Target, a DNA-packaging protein from Eubacteriales: MLEKIKLSMRITHNKLDYDISANIDACLCDLTRVGVVTAEKENDPLIIKSAELYCKWQYNYDGGAERYERAYVALRDSLSLCGDYNAK
Starting binder, a nanobody: EVQLVESGGGLVQPGGSLRLSCTTSTSLSSIGRVGWYRQAPGKQRELVASIFRAGNTNYADSMKGRFTISRDNARNTVFLEMNNLTTEDTAVYYCNAVVVSGGGDFVDYWGQGTQVTVSS

A model of the two together, with the target as the first chain:
């Protein structure tokens, strides 16, 4: 997942890897908190998209943090209601 | 452009506590990520802790449980609370801001550093 998030942010170096990995973990924890199943979904496109939006929010990527926050929250809450992604 | 000013360093006894401050010239919300690093004599600069836009934190493994990073957006200030200090914590502590653009470039901004000395 880390390399896909870095590609999405157009990062080609490893200087931010430790912090990006920590934010990916925080995203997965937040998804789990609202009932989204994340186990064995590291290659799932919507889980990857959630982590992308989360990281762009946290870094204020290109000045767009508020937009990324709204998009993340909308996707997270939608996944929590989707039978393929929720723990019920 | 971001300017960072560290303060709160000084001499402290082993087992003591100290609170460092990093004041930014621009809104913390616009920066996204602020971190504390340290460099002891003869060693490489190392990450201590990071704090992000939403208040998420990340700690170097060796710092967990003793150090706390926090932010006050109203004062554009990031704090590092250091507890149970030992002589191995003696270093210059630097505040760092990272800004990431849509092209994937990032820009580091660094403060001048504040000396922390743990000695009896």

Residues in both chains are numbered sequentially along the sequences shown, so binder numbers may differ from standard antibody schemes. With no laboratory measurement behind any of this, each effect is called from the interface score of a structure prediction model, and the structures are modelled too.

The site on the target combines helical residues with a pair of loop stretches. The helices supply Y18, D19, A22 and N23, with Y54, W57, Q58 and Y59 alongside. The loops supply R10, I11 and K15 on one side and N60, Y61, D62 and G63 on the other. It is a mixed surface: aromatic rings, acids (D19, D62, E66) and bases (R10, K15).

In the starting model, the binder's CDR1 places R33 against D19 and Y59. In CDR2, F52 rests on D19, N23, Q58 and Y59, while S50, N56 and N58 hydrogen-bond to D19 or N23. CDR3 reaches the Y61 and D62 loop through V100, S101 and G102, and F106 lies against H13 and K15.

Each variant below changes the parent sequence, meaning the best design so far. Try to guess each outcome before reading the prediction.

## Variant 1: R33I

What happens when a charged CDR1 residue becomes a greasy one? The edit replaces the binder's R33, which forms a salt bridge with the target's D19 and lies against Y59, with isoleucine.

Prediction: R33I is expected to reduce affinity, so the parent sequence is unchanged. The model does not place this variant reliably, so its new contacts cannot be read. Isoleucine has no charge to pair with D19, which may contribute, but without a trustworthy pose the cause stays open.

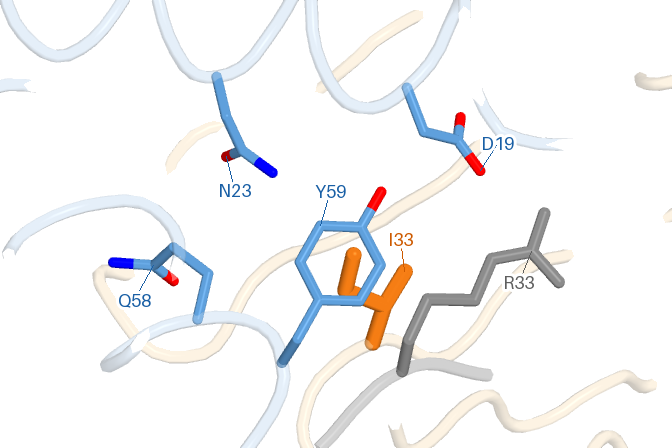
R33I in close-up, with the old side chain in gray, the new one in orange and target residues D19, N23, Q58 and Y59 in blue. The close-ups each come from a single predicted structure, whose polar contacts are dashed; only those that persist from model to model count as bonds in the text.

## Variant 2: V100S, G102R

Can two CDR3 edits improve the grip on the target's Y61 and D62 loop? V100 lies against Y59 and Y61 and shares a backbone-to-backbone hydrogen bond with D62. G102 makes backbone hydrogen bonds to Y61 and D62. The first becomes serine, the second arginine.

Prediction: the pair is predicted to bind far better, and it becomes the parent sequence. S100 still touches Y61, and its side chain now hydrogen-bonds to the backbone of D62; R102 only grazes D62. Nearby, V98 meets L16, G103 gains a backbone hydrogen bond to D62, and D105 forms a salt bridge with R10, while F106 leaves H13 and K15. Serine's polarity plausibly suits the exposed backbone of D62, but the edits arrive together, so neither can claim the gain.

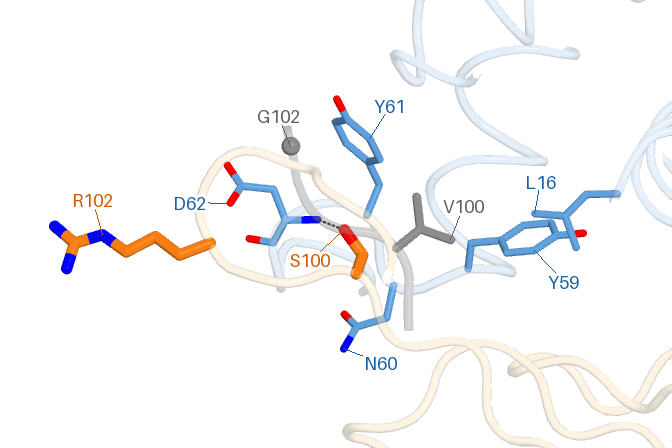
V100S and G102R in close-up, with target residues L16, Y59, N60, Y61 and D62.

## Variant 3: D105E

Does a longer acid serve as well as a shorter one? D105, in CDR3, forms a salt bridge with the target's R10. Glutamate keeps the negative charge but adds length.

Prediction: affinity is expected to stay about the same, and the parent sequence stands. E105 has no lasting contact with the target in the model. Since losing the salt bridge changes so little, the inference is that this pairing carries little weight in the predicted interface.

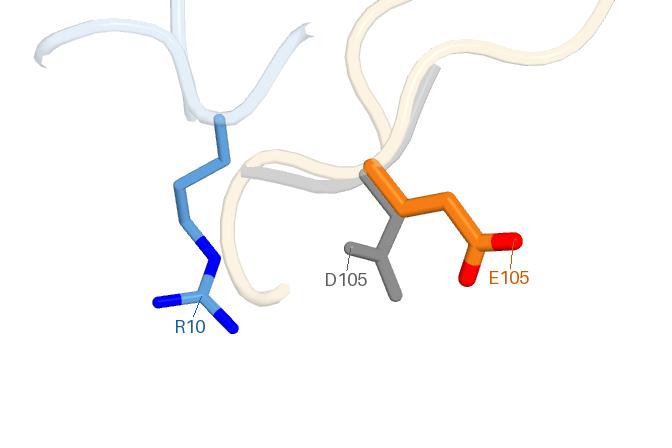
D105E in close-up, with target residue R10.

## Variant 4: R102K

Does it matter which basic residue sits at position 102? R102, in CDR3, makes only slight contact with the target's D62. Lysine is also positively charged, with a differently shaped end.

Prediction: no real change in binding is expected, so R102 remains in the parent sequence. K102 makes the same marginal contact with D62. The likely reason is simple: the charge is conserved, and neither side chain is firmly engaged.

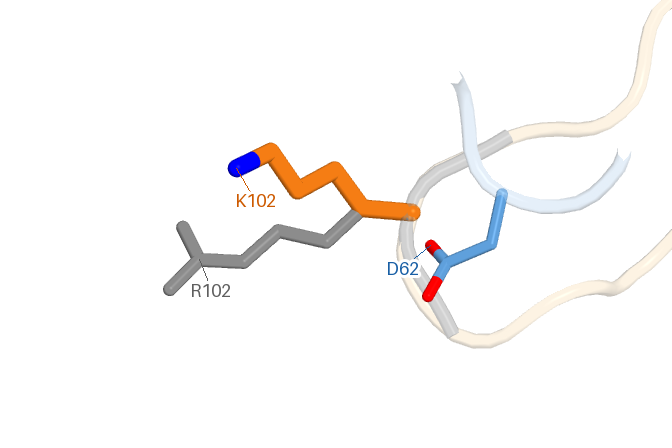
R102K in close-up, with target residue D62.

## Variant 5: A54G

What does removing a single methyl group do in CDR2? A54 sits against the target's W57, and its backbone hydrogen-bonds to Q58. Glycine takes away the small side chain.

Prediction: A54G is predicted to bind better, and it is carried forward into the parent sequence. G54 gives up the contact with W57 but keeps a backbone-to-backbone hydrogen bond with Q58. Around it, R53 shifts from Q58 to N60, and N56 gains both a hydrogen bond and packing with Y54. Glycine's small size probably lets this part of the loop settle more comfortably against the target.

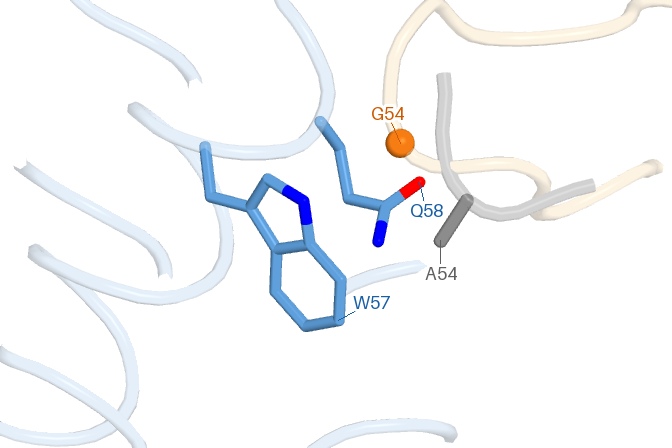
A54G in close-up, with target residues W57 and Q58.

## Variant 6: D105E

Does the longer acid fare differently now that G54 is in place? The edit is the same as before, on a new parent sequence. D105 again starts in a salt bridge with the target's R10.

Prediction: once more, affinity is expected to hold roughly level, and D105 is retained. E105 again finds no lasting partner on the target. The model appears to treat this salt bridge as dispensable in this background too.

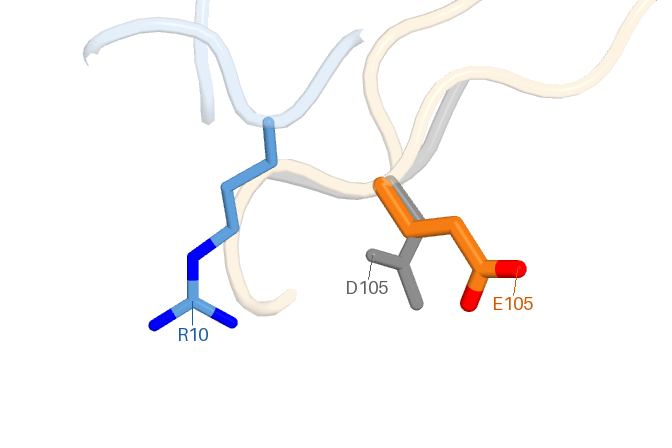
D105E on the newer parent sequence, with target residue R10.

## Variant 7: G104L, D105N

What if bulk is added and a charge removed side by side in CDR3? G104 lies at the fringe of M9, R10, Y61 and D62, while D105 forms the salt bridge with R10. Leucine replaces the glycine, and asparagine replaces the aspartate.

Prediction: the double edit is predicted to bind about as well as the parent sequence, which is kept. L104 makes a backbone hydrogen bond to R10, and N105 only brushes R10. F106 picks up L16, but G103 loses its backbone hydrogen bonds to R10 and D62. These gains and losses may offset one another; with both edits present, their separate effects cannot be told apart.

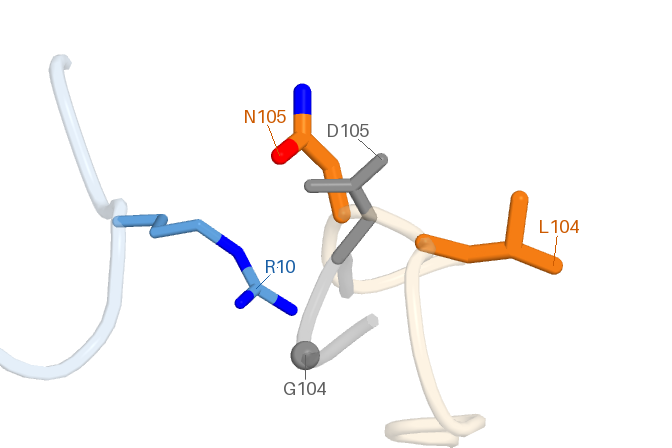
G104L and D105N in close-up, with the old binder laid onto the new pose and target residue R10 drawn.

## Variant 8: S101D

Is there a use for a negative charge at position 101? S101, in CDR3, makes only fringe contact with the target's D62. Aspartate puts an acid there.

Prediction: little or no shift in affinity is expected, and S101 stays in the parent sequence. D101 is just as marginal, and G103 loses its backbone hydrogen bond to D62. An acid has no charge attraction to offer D62, but the side chain is probably too loosely engaged for that to matter much.

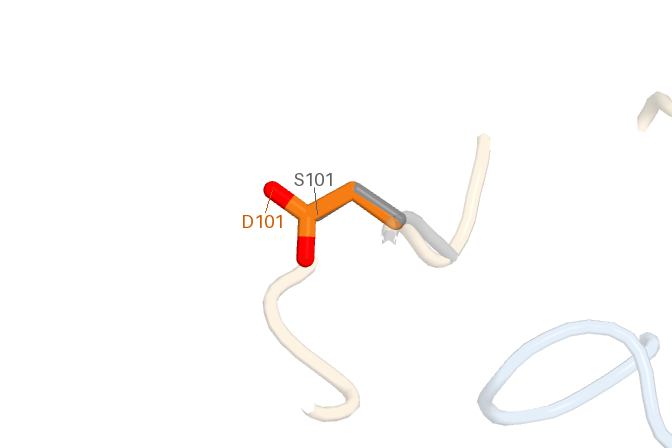
S101D in close-up, with no target residue near enough to be drawn.

## Variant 9: R33V

Position 33 returns, now in an improved background: can a small hydrophobic residue replace the arginine? R33 forms a salt bridge with the target's D19 and lies against Y59. Valine can offer only hydrophobic contact.

Prediction: R33V is predicted to bind about equally well, so the parent sequence keeps R33. V33 still rests on Y59, though the salt bridge is gone and G54 loses its backbone hydrogen bond with Q58. The retained contact with Y59 may compensate. R33I is predicted to be worse in the original background, but both the residue and the background differ, so the two results do not settle how much the charge is worth.

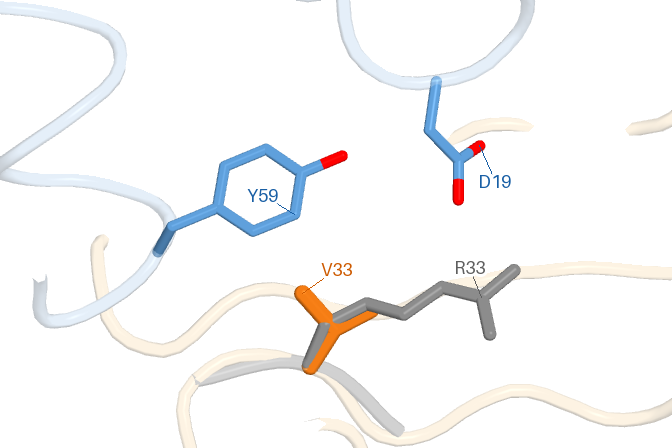
R33V in close-up, with target residues D19 and Y59.

## Variant 10: F52Y

Would a hydroxyl group help the central aromatic residue of CDR2? F52 packs against the target's D19, N23, Q58 and Y59. Tyrosine keeps the ring and adds a polar group.

Prediction: F52Y is expected to reduce affinity, and F52 stays. Y52 keeps all the packing and gains a hydrogen bond to D19, and R33 also moves against D19. However, N58 loses its own hydrogen bond to D19. The new polar group may simply displace an existing partner, though the contacts do not fully explain why the result is worse rather than level.

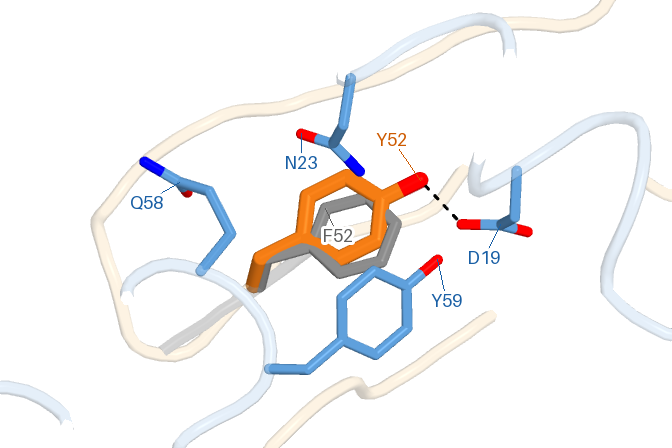
F52Y in close-up, with target residues D19, N23, Q58 and Y59.

## Variant 11: G54F

With an aromatic W57 nearby, could position 54 use a ring of its own? G54, in CDR2, has a backbone-to-backbone hydrogen bond with the target's Q58. Phenylalanine adds a large hydrophobic side chain.

Prediction: G54F is predicted to bind far worse, and the parent sequence is kept. F54 does pack against W57 and A65, but the backbone hydrogen bond at position 54 disappears. R53 and N56 also lose theirs to Q58, and S29 loses one to N60. The likely reason is size: the ring finds its aromatic neighbor at the expense of the close backbone fit.

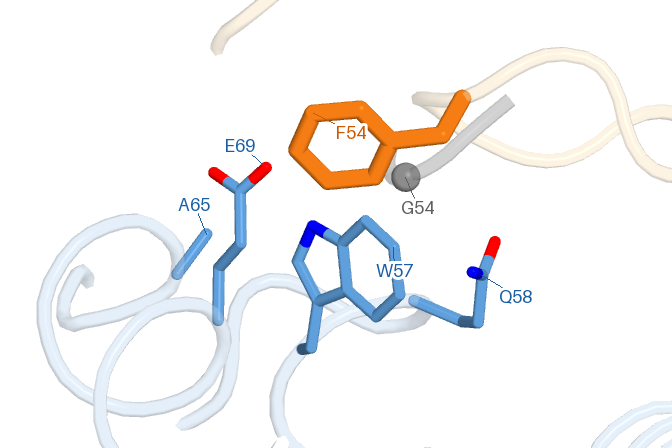
G54F in close-up, with target residues W57, Q58, A65 and E69.

## Variant 12: V98D

What can an acid do at the start of CDR3's reach toward the target? In the current parent sequence, V98 has no lasting contact with the target. Aspartate replaces this hydrophobic residue with a negative charge.

Prediction: V98D is expected to enhance affinity, and it joins the parent sequence. D98 forms a salt bridge with K15 and touches L16, while N96 gains a hydrogen bond to K15. R33 now contacts L16 but also sits near the similarly charged K15, and N56 loses its packing on Y54. Opposite charges are the probable reason: the acid gives K15 a partner that valine cannot.

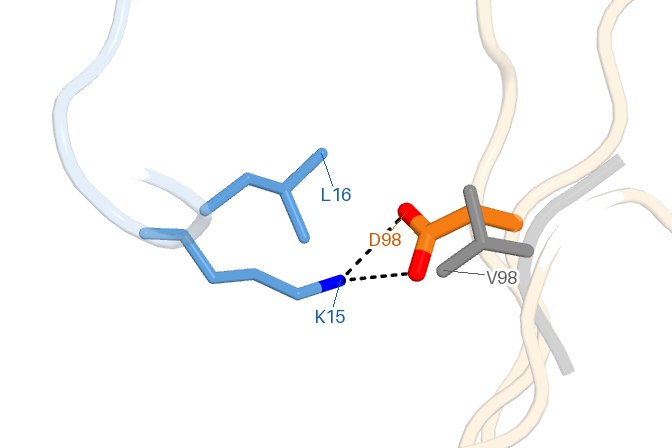
V98D in close-up, with target residues K15 and L16.

## Variant 13: D105N

Does position 105 need its charge at all? D105 forms a salt bridge with the target's R10. Asparagine is nearly the same size but neutral, so this edit tests the charge on its own.

Prediction: affinity is expected to be essentially unchanged, leaving D105 in place. N105 makes only glancing contact with R10. This again suggests that the salt bridge adds little to the predicted binding.

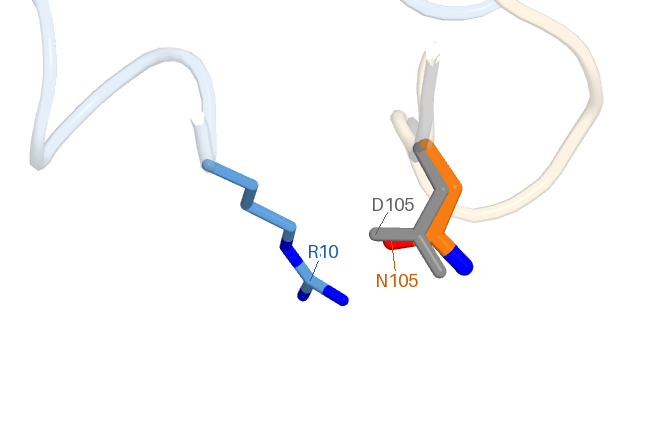
D105N in close-up, with target residue R10.

## Variant 14: G104L

What does leucine do at position 104 when nothing else changes? G104, in CDR3, has a backbone hydrogen bond to the target's D62. The edit adds a bulky hydrophobic side chain.

Prediction: G104L is predicted to bind about the same, and the parent sequence keeps G104. The backbone hydrogen bond is lost, and L104 sits only at the edge of R10 and D62, while R102 now packs against D62. That new contact may offset the loss. Unlike G54, this glycine appears to tolerate bulk.

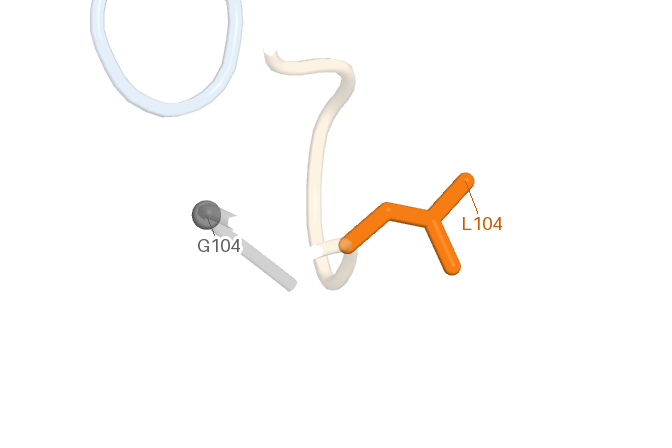
G104L in close-up, with the old binder laid onto the new pose and no target residue near enough to be drawn.

## Variant 15: R53N, S101Y

Can CDR2 give up a long basic side chain while CDR3 gains an aromatic one? R53 shares a backbone-to-backbone hydrogen bond with the target's Q58 and packs against N60 and A65. S101 lies at the fringe of D62 and G63. They become asparagine and tyrosine.

Prediction: the pair is expected to leave affinity about where it is, so neither edit is adopted. N53 keeps the backbone hydrogen bond and the contact with N60 but loses A65, the shorter side chain perhaps falling short. Y101 remains marginal, near D62 alone. Because the edits are combined, a small gain from one could hide a small loss from the other.

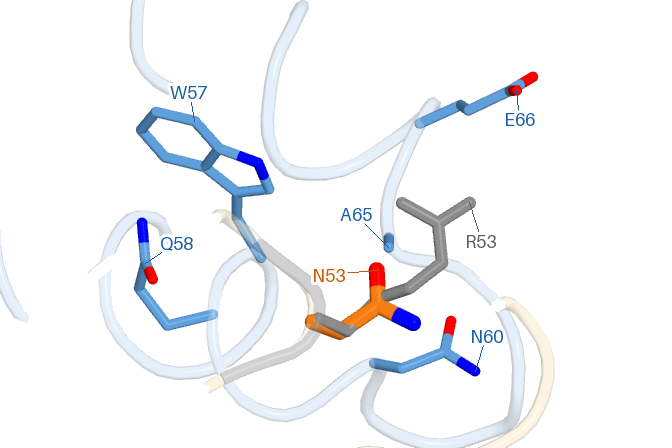
The R53N edit in close-up, with target residues W57, Q58, N60, A65 and E66.

## Variant 16: D108G

How much does a second acid near K15 matter? D108, late in CDR3, forms a salt bridge with the target's K15. Glycine removes the side chain and its charge.

Prediction: D108G is predicted to bind about as well as the parent sequence, which stays as it is. G108 has no lasting contact with the target. D98 still pairs with K15, which may be why losing D108 costs so little.

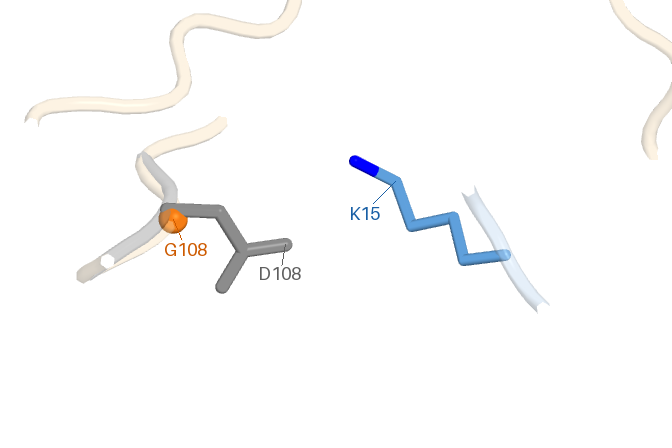
D108G in close-up, with target residue K15.

## Variant 17: G54H

Could a smaller, more polar ring succeed at position 54? G54 shares its backbone-to-backbone hydrogen bond with the target's Q58. Histidine brings an aromatic ring that can also hydrogen-bond.

Prediction: G54H is expected to reduce affinity greatly, and G54 remains. H54 packs against W57, and W110 gains contact with K15, but position 54 loses its hydrogen bond with Q58. G55 and R53 lose theirs to Q58 as well, and R53 also leaves N60. As with phenylalanine, bulk at this position is the likeliest problem.

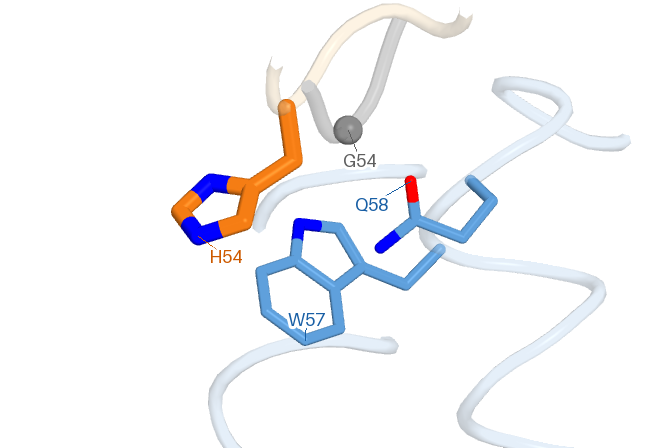
G54H in close-up, with target residues W57 and Q58.

## What this target wants from a binder

The best design carries A54G, V98D, V100S and G102R, and is predicted to bind far better than the starting one.
Final binder: EVQLVESGGGLVQPGGSLRLSCTTSTSLSSIGRVGWYRQAPGKQRELVASIFRGGNTNYADSMKGRFTISRDNARNTVFLEMNNLTTEDTAVYYCNADVSSRGGDFVDYWGQGTQVTVSS

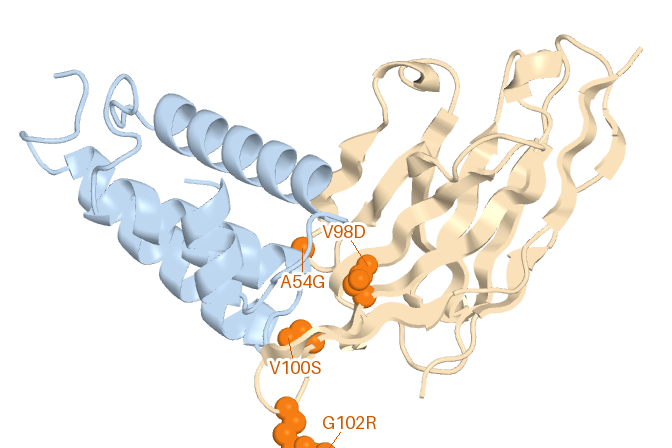
The whole final complex, with the target in pale blue, the binder in pale orange and the side chains that differ from the start as orange spheres.

The predictions favor a close backbone fit between CDR2 and the target's Q58. Position 54 should be glycine: alanine is predicted to be weaker, and phenylalanine and histidine much weaker, even though both rings reach W57. Beside it, position 52 favors a plain aromatic ring against D19, N23, Q58 and Y59; tyrosine's added hydroxyl is predicted to hurt.

In CDR3, an acid at position 98 suits the basic K15 and is predicted to outperform valine. Serine at 100 and arginine at 102 are favored as a pair. Serine has the clearer contacts, with Y61 and the backbone of D62, but its share of the gain is untested. Lysine does as well as arginine at 102.

Position 33 calls for caution. Arginine is a sensible default facing D19 and Y59, yet valine is predicted to match it in the later background, while isoleucine is predicted to be worse in the original one.

Other positions look forgiving. Changes at 101, 104, 105 and 108 leave predicted affinity about level, as does R53N when paired with S101Y. A visible salt bridge is therefore no proof of importance: those from D105 to R10 and D108 to K15 can each be lost at little predicted cost. S50, N56, N58 and F106 also line the modelled interface, but no variant tests them, so their contacts are reasons to keep them rather than evidence that they are essential.

The main things to avoid are bulk at position 54, an added polar group at position 52, and the assumption that a new contact outweighs the ones it displaces.